# Redesigning a minibinder for Mini-ribonuclease 3

Target, Mini-ribonuclease 3 from Eubacteriales: MSSEQKLEYIHPSVLAFLGDAAYELHVRRAMIDTGEFHSDMLHRKAVHFVRAESQAIAIKALLPELSEEEQALVKRARNKKVSSQPRHADPVSYKWATAFEALLGYWVLKGEDEKVKEVSLRAMEIIRKSRVPERCPQKGEPAPQKEDSHE

Starting minibinder, 88 residues: DEDEDEQIEQLFDLLIKRYARAAAAGSSSARIIEAILKLFLAKLRRYVDDELADPGSSSESAASRRRLRDKYKSWIARRSEIVRRAAQ

Here is the predicted structure of the unmutated complex.
Amino acid sequence: MSSEQKLEYIHPSVLAFLGDAAYELHVRRAMIDTGEFHSDMLHRKAVHFVRAESQAIAIKALLPELSEEEQALVKRARNKKVSSQPRHADPVSYKWATAFEALLGYWVLKGEDEKVKEVSLRAMEIIRKSRVPERCPQKGEPAPQKEDSHE
Amino acid sequence: DEDEDEQIEQLFDLLIKRYARAAAAGSSSARIIEAILKLFLAKLRRYVDDELADPGSSSESAASRRRLRDKYKSWIARRSEIVRRAAQ
Repeated sequence: MSSEQKLEYIHPSVLAFLGDAAYELHVRRAMIDTGEFHSDMLHRKAVHFVRAESQAIAIKALLPELSEEEQALVKRARNKKVSSQPRHADPVSYKWATAFEALLGYWVLKGEDEKVKEVSLRAMEIIRKSRVPERCPQKGEPAPQKEDSHE
Repeated sequence: DEDEDEQIEQLFDLLIKRYARAAAAGSSSARIIEAILKLFLAKLRRYVDDELADPGSSSESAASRRRLRDKYKSWIARRSEIVRRAAQ
């Protein structure tokens, strides 16, 4: 059974969970590759690129360049009911951010790995140029992934 | 949501199969997929540790949170082992 048959049954919220991981991977890699950040600062700067308001800016700028199928996915994911909304995210931004992540998750499942990387890097550039304020990181956010540093 | 939980399992199974194929082919995609799987499991582990292990932040009953926590802990352990074996 091909992996593409299963893509038709995947809810956008599940795709977004996958896309969240994929986007964060490429954000972290890009920061390490540039040498701009010490490892402790990597997490704090990564939050700026992955927060809902930043992702919303990125996907809105990208939307006109997407295929009709991809635009339809983004619109479905944006309109999908979510089980809970983060307390610190504006509702409109959260819905757009979910759609951005669902699009990336969709590409991961299609095996479009280079496109996931390329679009993630373009999103970072869009966010950097937009200068979305990130004055105070949320105190309640989890620590960096202890599991990865356990070794 | 129960439907979303089932789809998360289906998604993981699909990614593991894709990883195995990419690794067997020597594709550069294998390393990308492995990294995504590890980060996915780490994010789920953090959710279990932060949102489900303590009674304080959710309106769900203590019994319901304990059942979800146990479910996800078992699921994470099995999938971490699958990723480890596939990386060999």

The site centres on a helical stretch of the target, where nonpolar V14, F17, L18, A21, A22 and L25 lie beside acidic D20 and E24. The target's Y9–H11 loop and helical V108, L109, K110 and D113 complete the main surface, which the binder meets with helices 1 and 2. Every structure and binding outcome here is computed, and none is measured.

Each step applies replacements to the current lead, initially the starting design, and is judged against it.

## 1. I8A and A42I

I8A with A42I is predicted to impair binding. Binder I8, in helix 1, rests against target V14, while A42 in helix 2 has no steady partner. Alanine may be too short to cover that valine, but the variant's placement is uncertain and neither replacement is tested alone.

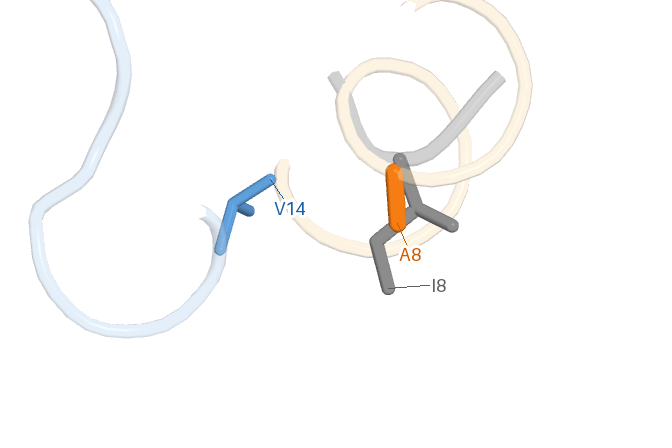
I8A beside target V14, with the old side chain gray, the new one orange and the target blue. Only one of the repeated predictions is pictured each time, with dashes for its possible hydrogen bonds; the text follows the consensus of the predictions, so the two can differ.

## 2. S29R, I36V and R46I

Predicted binding is weaker with S29R, I36V and R46I, all in helix 2. In the lead, binder S29 hydrogen-bonds to target D113, I36 nestles against target A22, L25 and V108, and R46 makes no lasting contact. The variant cannot be placed reliably. Losing the serine's bond or underfilling the nonpolar patch could each contribute.

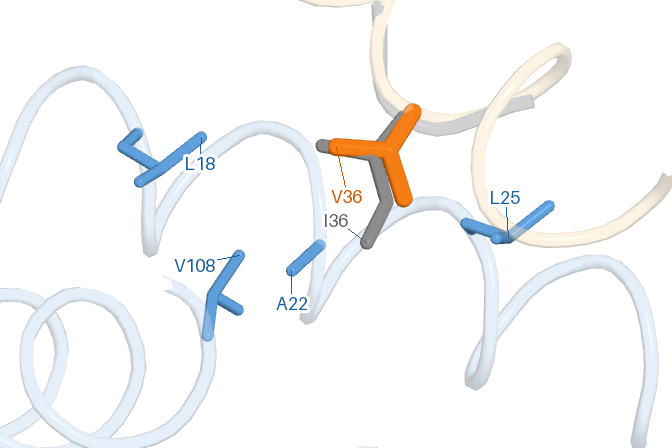
I36V among target L18, A22, L25 and V108.

## 3. I8L, L15A and R21K

I8L, L15A and R21K in helix 1 leave predicted binding about the same and are not kept. Binder L8 only grazes target V14. Binder A15 brushes target L109, where leucine engaged both L18 and L109, and position 21 remains without a partner.

Binder E4 loses target S13 and V14, while binder L11 gains target L15 and binder I33 gains target D113. These shifts may offset one another.

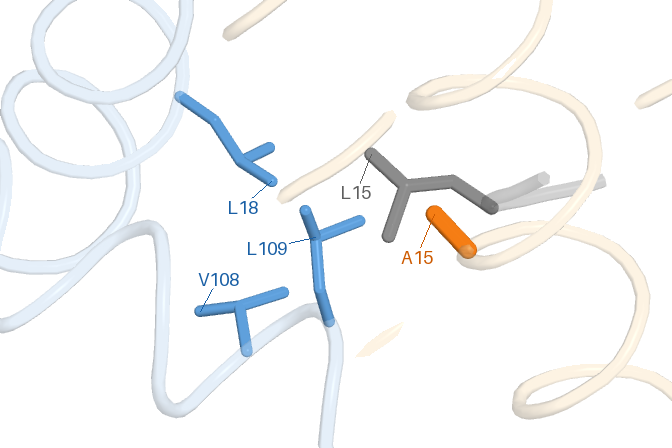
L15A with target L18, V108 and L109.

## 4. R18E and R45Q

Together, R18E and R45Q weaken predicted binding. Binder R18 in helix 1 hydrogen-bonds to the backbone of target L109 and lies against L109 and K110, whereas binder R45 in helix 2 has no steady contact. Glutamate is shorter and cannot donate a bond to a backbone carbonyl. That is a plausible cause, although no dependable structure emerges to confirm it.

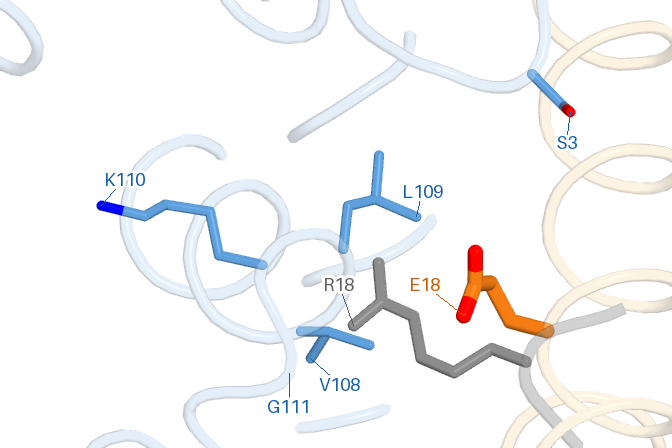
R18E near target S3 and V108–G111.

## 5. A35V and L39V

The pair A35V and L39V is expected to impair binding. In the lead's helix 2, A35 touches target L25, and L39 spans target A21, E24 and L25. The new geometry is unresolved. Valine branches close to the backbone and suits helices less well, so it might crowd position 35 or fall short at 39.

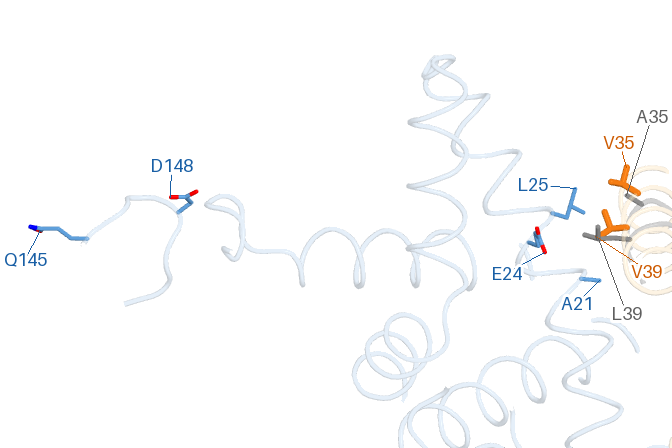
L39V and A35V with target A21, E24 and L25.

## 6. Q7Y, I36F and A42L

With Q7Y, I36F and A42L, predicted binding is far weaker. Binder Q7 in helix 1 hydrogen-bonds to the target backbone at Y9 and H11 and leans on target I10 and V14. Tyrosine lacks glutamine's amide, and phenylalanine may overfill the space that binder I36 occupies by target A22, L25 and V108. Binder A42 has no contact to lose. Without a trustworthy model of the variant, these explanations are tentative.

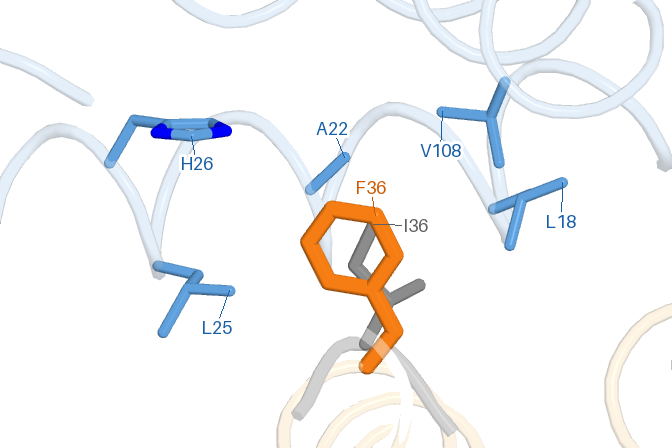
I36F among target L18, A22, L25, H26 and V108.

## 7. Q7T, F40I and R46A

Combining Q7T, F40I and R46A is predicted to impair binding. Threonine may not reach the target loop that binder Q7 bonds to, and isoleucine removes the helix 2 aromatic ring that meets target F17. Binder R46 has no steady partner. The new contacts cannot be established, and the effects cannot be separated.

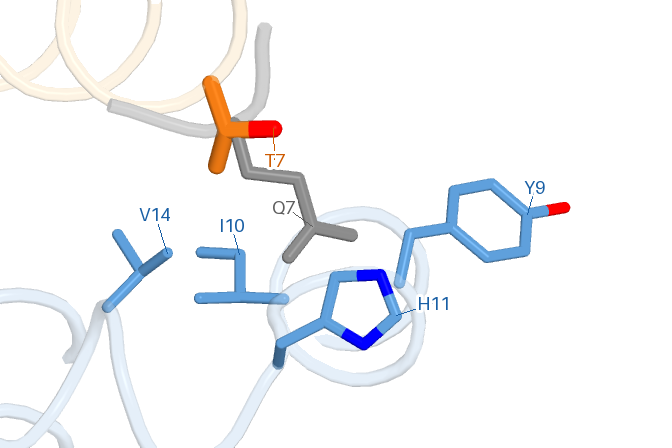
Q7T beside target Y9, I10, H11 and V14.

## 8. A35G and D50R

With A35G and D50R, predicted binding is far stronger, and this design becomes the current lead. Binder G35 keeps only a trace of alanine's contact with target L25, and position 50, also in helix 2, has no steady contact before or after. Binder I32 gains target H26 and R29, binder E4 gains target H11, and binder L15 loses target L109.

Removing a methyl group may let helix 2 settle closer, though the charge reversal at 50 could also matter.

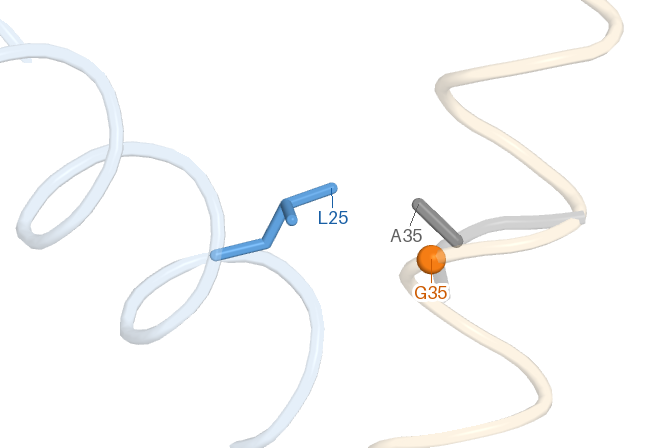
A35G beside target L25.

## 9. K43I and L44F

K43I with L44F is predicted to impair binding severely. Binder K43 in helix 2 lies across target A21 and forms salt bridges with D20 and E24, while binder L44 touches target F17. Isoleucine cannot pair with those acids, which likely costs much, and the larger phenylalanine might add crowding. The variant has no reliable placement to check this against.

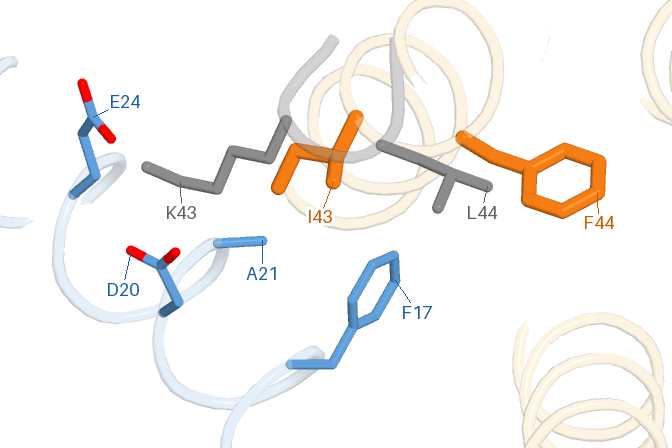
K43I and L44F with target F17, D20, A21 and E24.

## 10. E4D and L39M

Predicted binding is essentially unchanged by E4D and L39M, so the lead stands. Binder D4 in helix 1 preserves the hydrogen bond to target S13 and the contact with V14, and now bonds to target H11. Binder M39 retains target A21 and E24 but loses L25. Binder Q7 adds packing against target H11, and binder I32 trades target R29 for D113. Both replacements preserve the side chain's character, which may explain the tolerance.

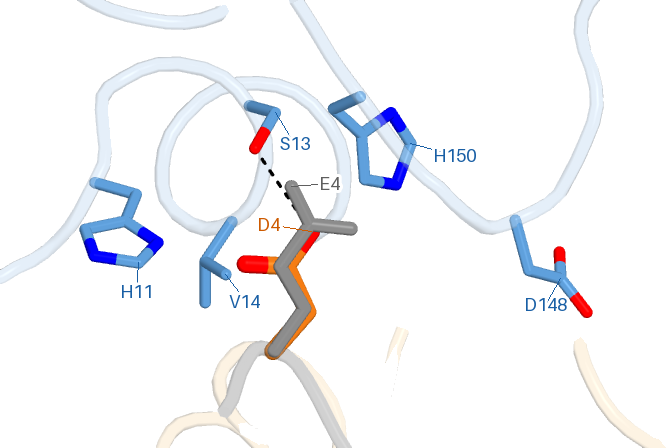
E4D near target H11, S13 and V14.

## 11. L11G, R18A and L44G

L11G, R18A and L44G make predicted binding much weaker. In the lead, L11 of helix 1 sits against target L18 and L109, binder R18 bonds to the target backbone at V108 and L109, and binder L44 meets target F17. The variant's position is uncertain. Stripping these side chains probably removes support across the site, and glycine may also loosen both helices.

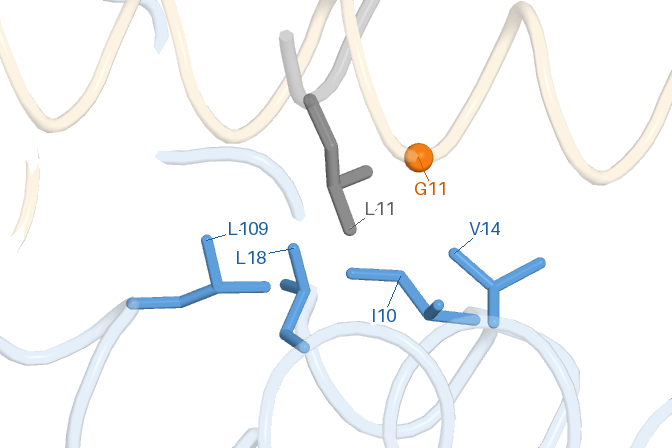
L11G among target I10, V14, L18 and L109.

## 12. L11F and R18F

Introducing L11F and R18F is predicted to impair binding greatly. A rigid ring at binder position 11 may fit poorly against target L18 and L109, and one at 18 cannot reproduce arginine's hydrogen bonds. No credible complex is available to distinguish these possibilities.

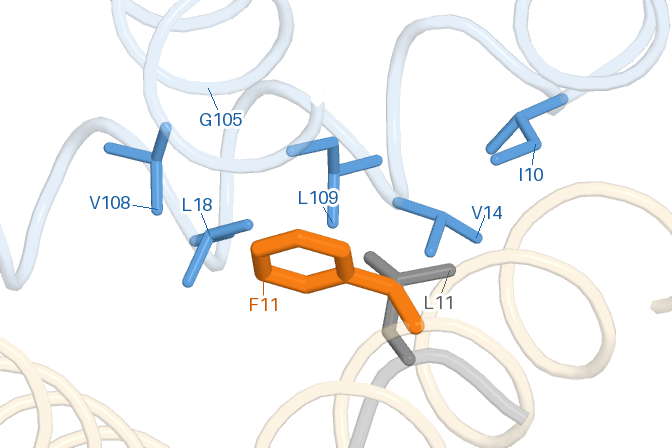
L11F laid onto the earlier design's pose, with target I10, V14, L18, G105, V108 and L109.

## 13. L15W and R18H

Much weaker predicted binding follows L15W and R18H. Binder L15 contacts target L18 in the lead, and tryptophan may be too bulky there. Histidine can donate a hydrogen bond but probably lacks the reach to the target backbone at V108 and L109. Both ideas rest on the lead's structure, since the variant's is unclear.

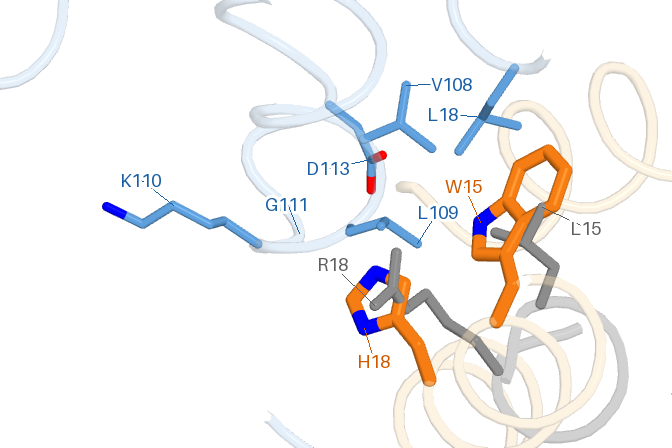
R18H and L15W with target L18, V108–G111 and D113.

## 14. Q7Y and R18M

Q7Y paired with R18M sharply weakens predicted binding. Both binder side chains that bond to the target backbone change at once: methionine is long but has no donor, and tyrosine is unlikely to bridge target Y9 and H11 as glutamine does. The modelled arrangement is too uncertain to show which matters more.

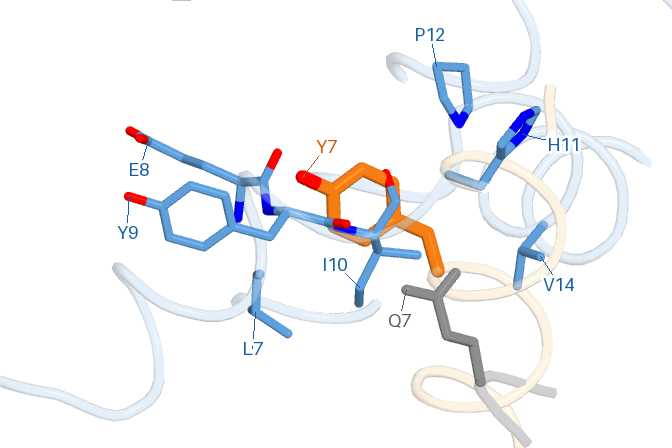
Q7Y laid onto the earlier design's pose, with target L7–P12 and V14.

## 15. I8M, I32T and K73G

I8M, I32T and K73G are predicted to improve binding, and all three enter the current lead. Binder M8 keeps target V14 and extends to F17. In helix 2, T32 exchanges isoleucine's packing against target H26 and R29 for a hydrogen bond to R29. Binder position 73, in helix 3, still has no steady contact.

The longer nonpolar reach and new polar bond may outweigh two apparent costs: binder S29 loses its bond to target D113, and binder R31 approaches the similarly charged target R29. No single replacement can be credited.

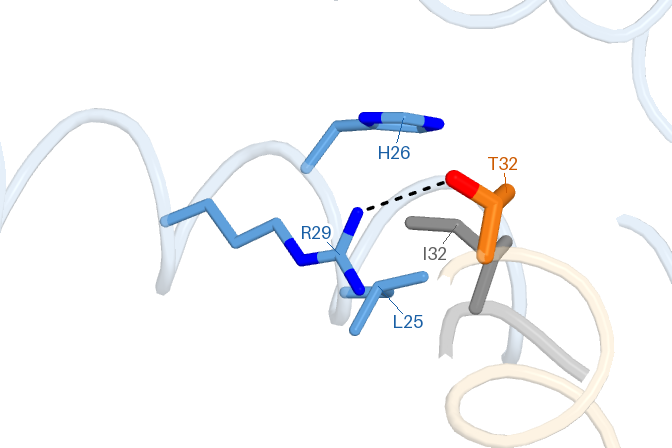
I32T beside target L25, H26 and R29.

## 16. S29L and A42R

Predicted binding is weaker after S29L and A42R. Binder L29 rests on target D113, which serine only grazed, but a nonpolar group is a poor partner for an acid. Binder R42 brings positive charge near target R28, where alanine made no steady contact. Binder I36 also loses target V108. These costs may exceed any relief from binder R31 leaving target R29.

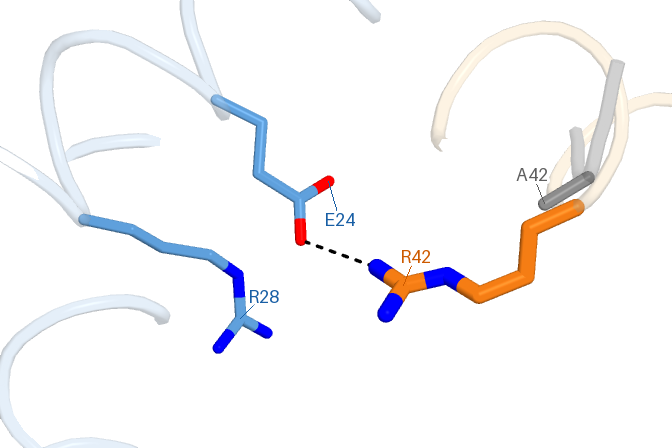
A42R with target E24 and R28.

## 17. L39I and E51K

L39I with E51K is predicted to impair binding. Binder I39 touches target A21, E24 and L25 just as leucine does, and position 51 in helix 2 has no steady partner either way. The contacts do not explain the result. Branching near the backbone may be unfavorable at 39, consistent with the valine and methionine steps, but the charge reversal could be responsible.

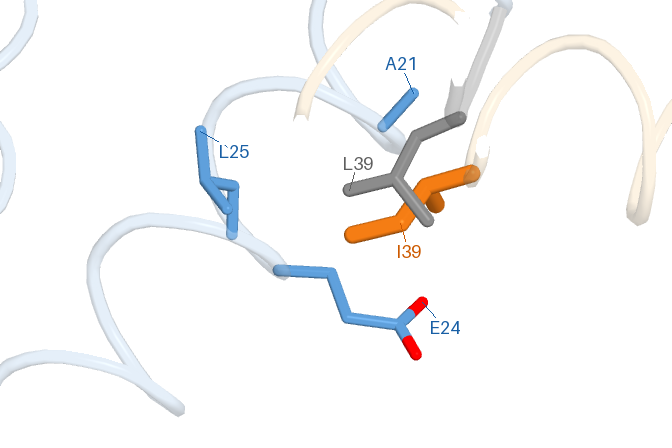
L39I beside target A21, E24 and L25.

## Final design

The best design comes from step 15 and carries I8M, I32T, A35G, D50R and K73G. Its predicted binding is far stronger than the starting design's, and its interface is modelled with confidence.

Final sequence: DEDEDEQMEQLFDLLIKRYARAAAAGSSSARTIEGILKLFLAKLRRYVDRELADPGSSSESAASRRRLRDKYGSWIARRSEIVRRAAQ

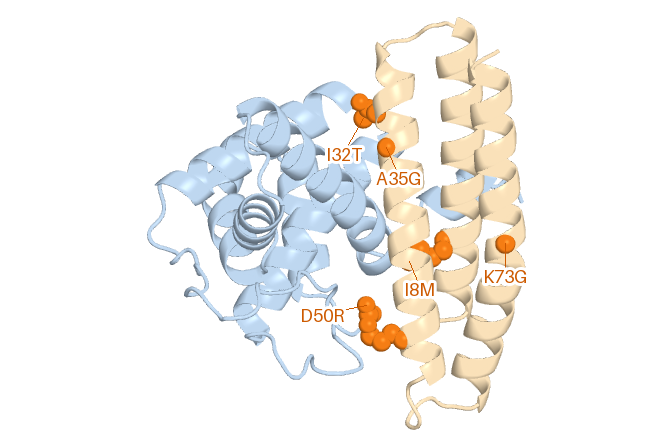
The final complex, with the target pale blue, the binder pale orange and side chains that differ from the start as orange spheres.

## What this target wants from a binder

The predictions favor a nonpolar centre held by polar anchors, although every step combines replacements, so preferences at single positions are inferred. Binder M8, L11, F40, L44 and Y47 cover target V14, F17 and L18. Binder I36 and L39 supply medium-sized aliphatic groups against target A21, A22, L25 and V108.

Around this centre, the favored binder has an amide at Q7 for the target loop backbone, a long donor at R18 for the backbone of target V108 and L109, and a positive K43 for target D20 and E24. Either acid appears acceptable at binder position 4. A tiny residue at 35 and a hydroxyl at 32, facing target R29, accompany the predicted gains.

The predictions argue against replacing binder Q7, R18 or K43, truncating the nonpolar centre, or placing aromatic rings at 11, 15 or 36. They also disfavor designs with valine or isoleucine at binder position 39, or with larger residues at 42, including a positive charge beside target R28.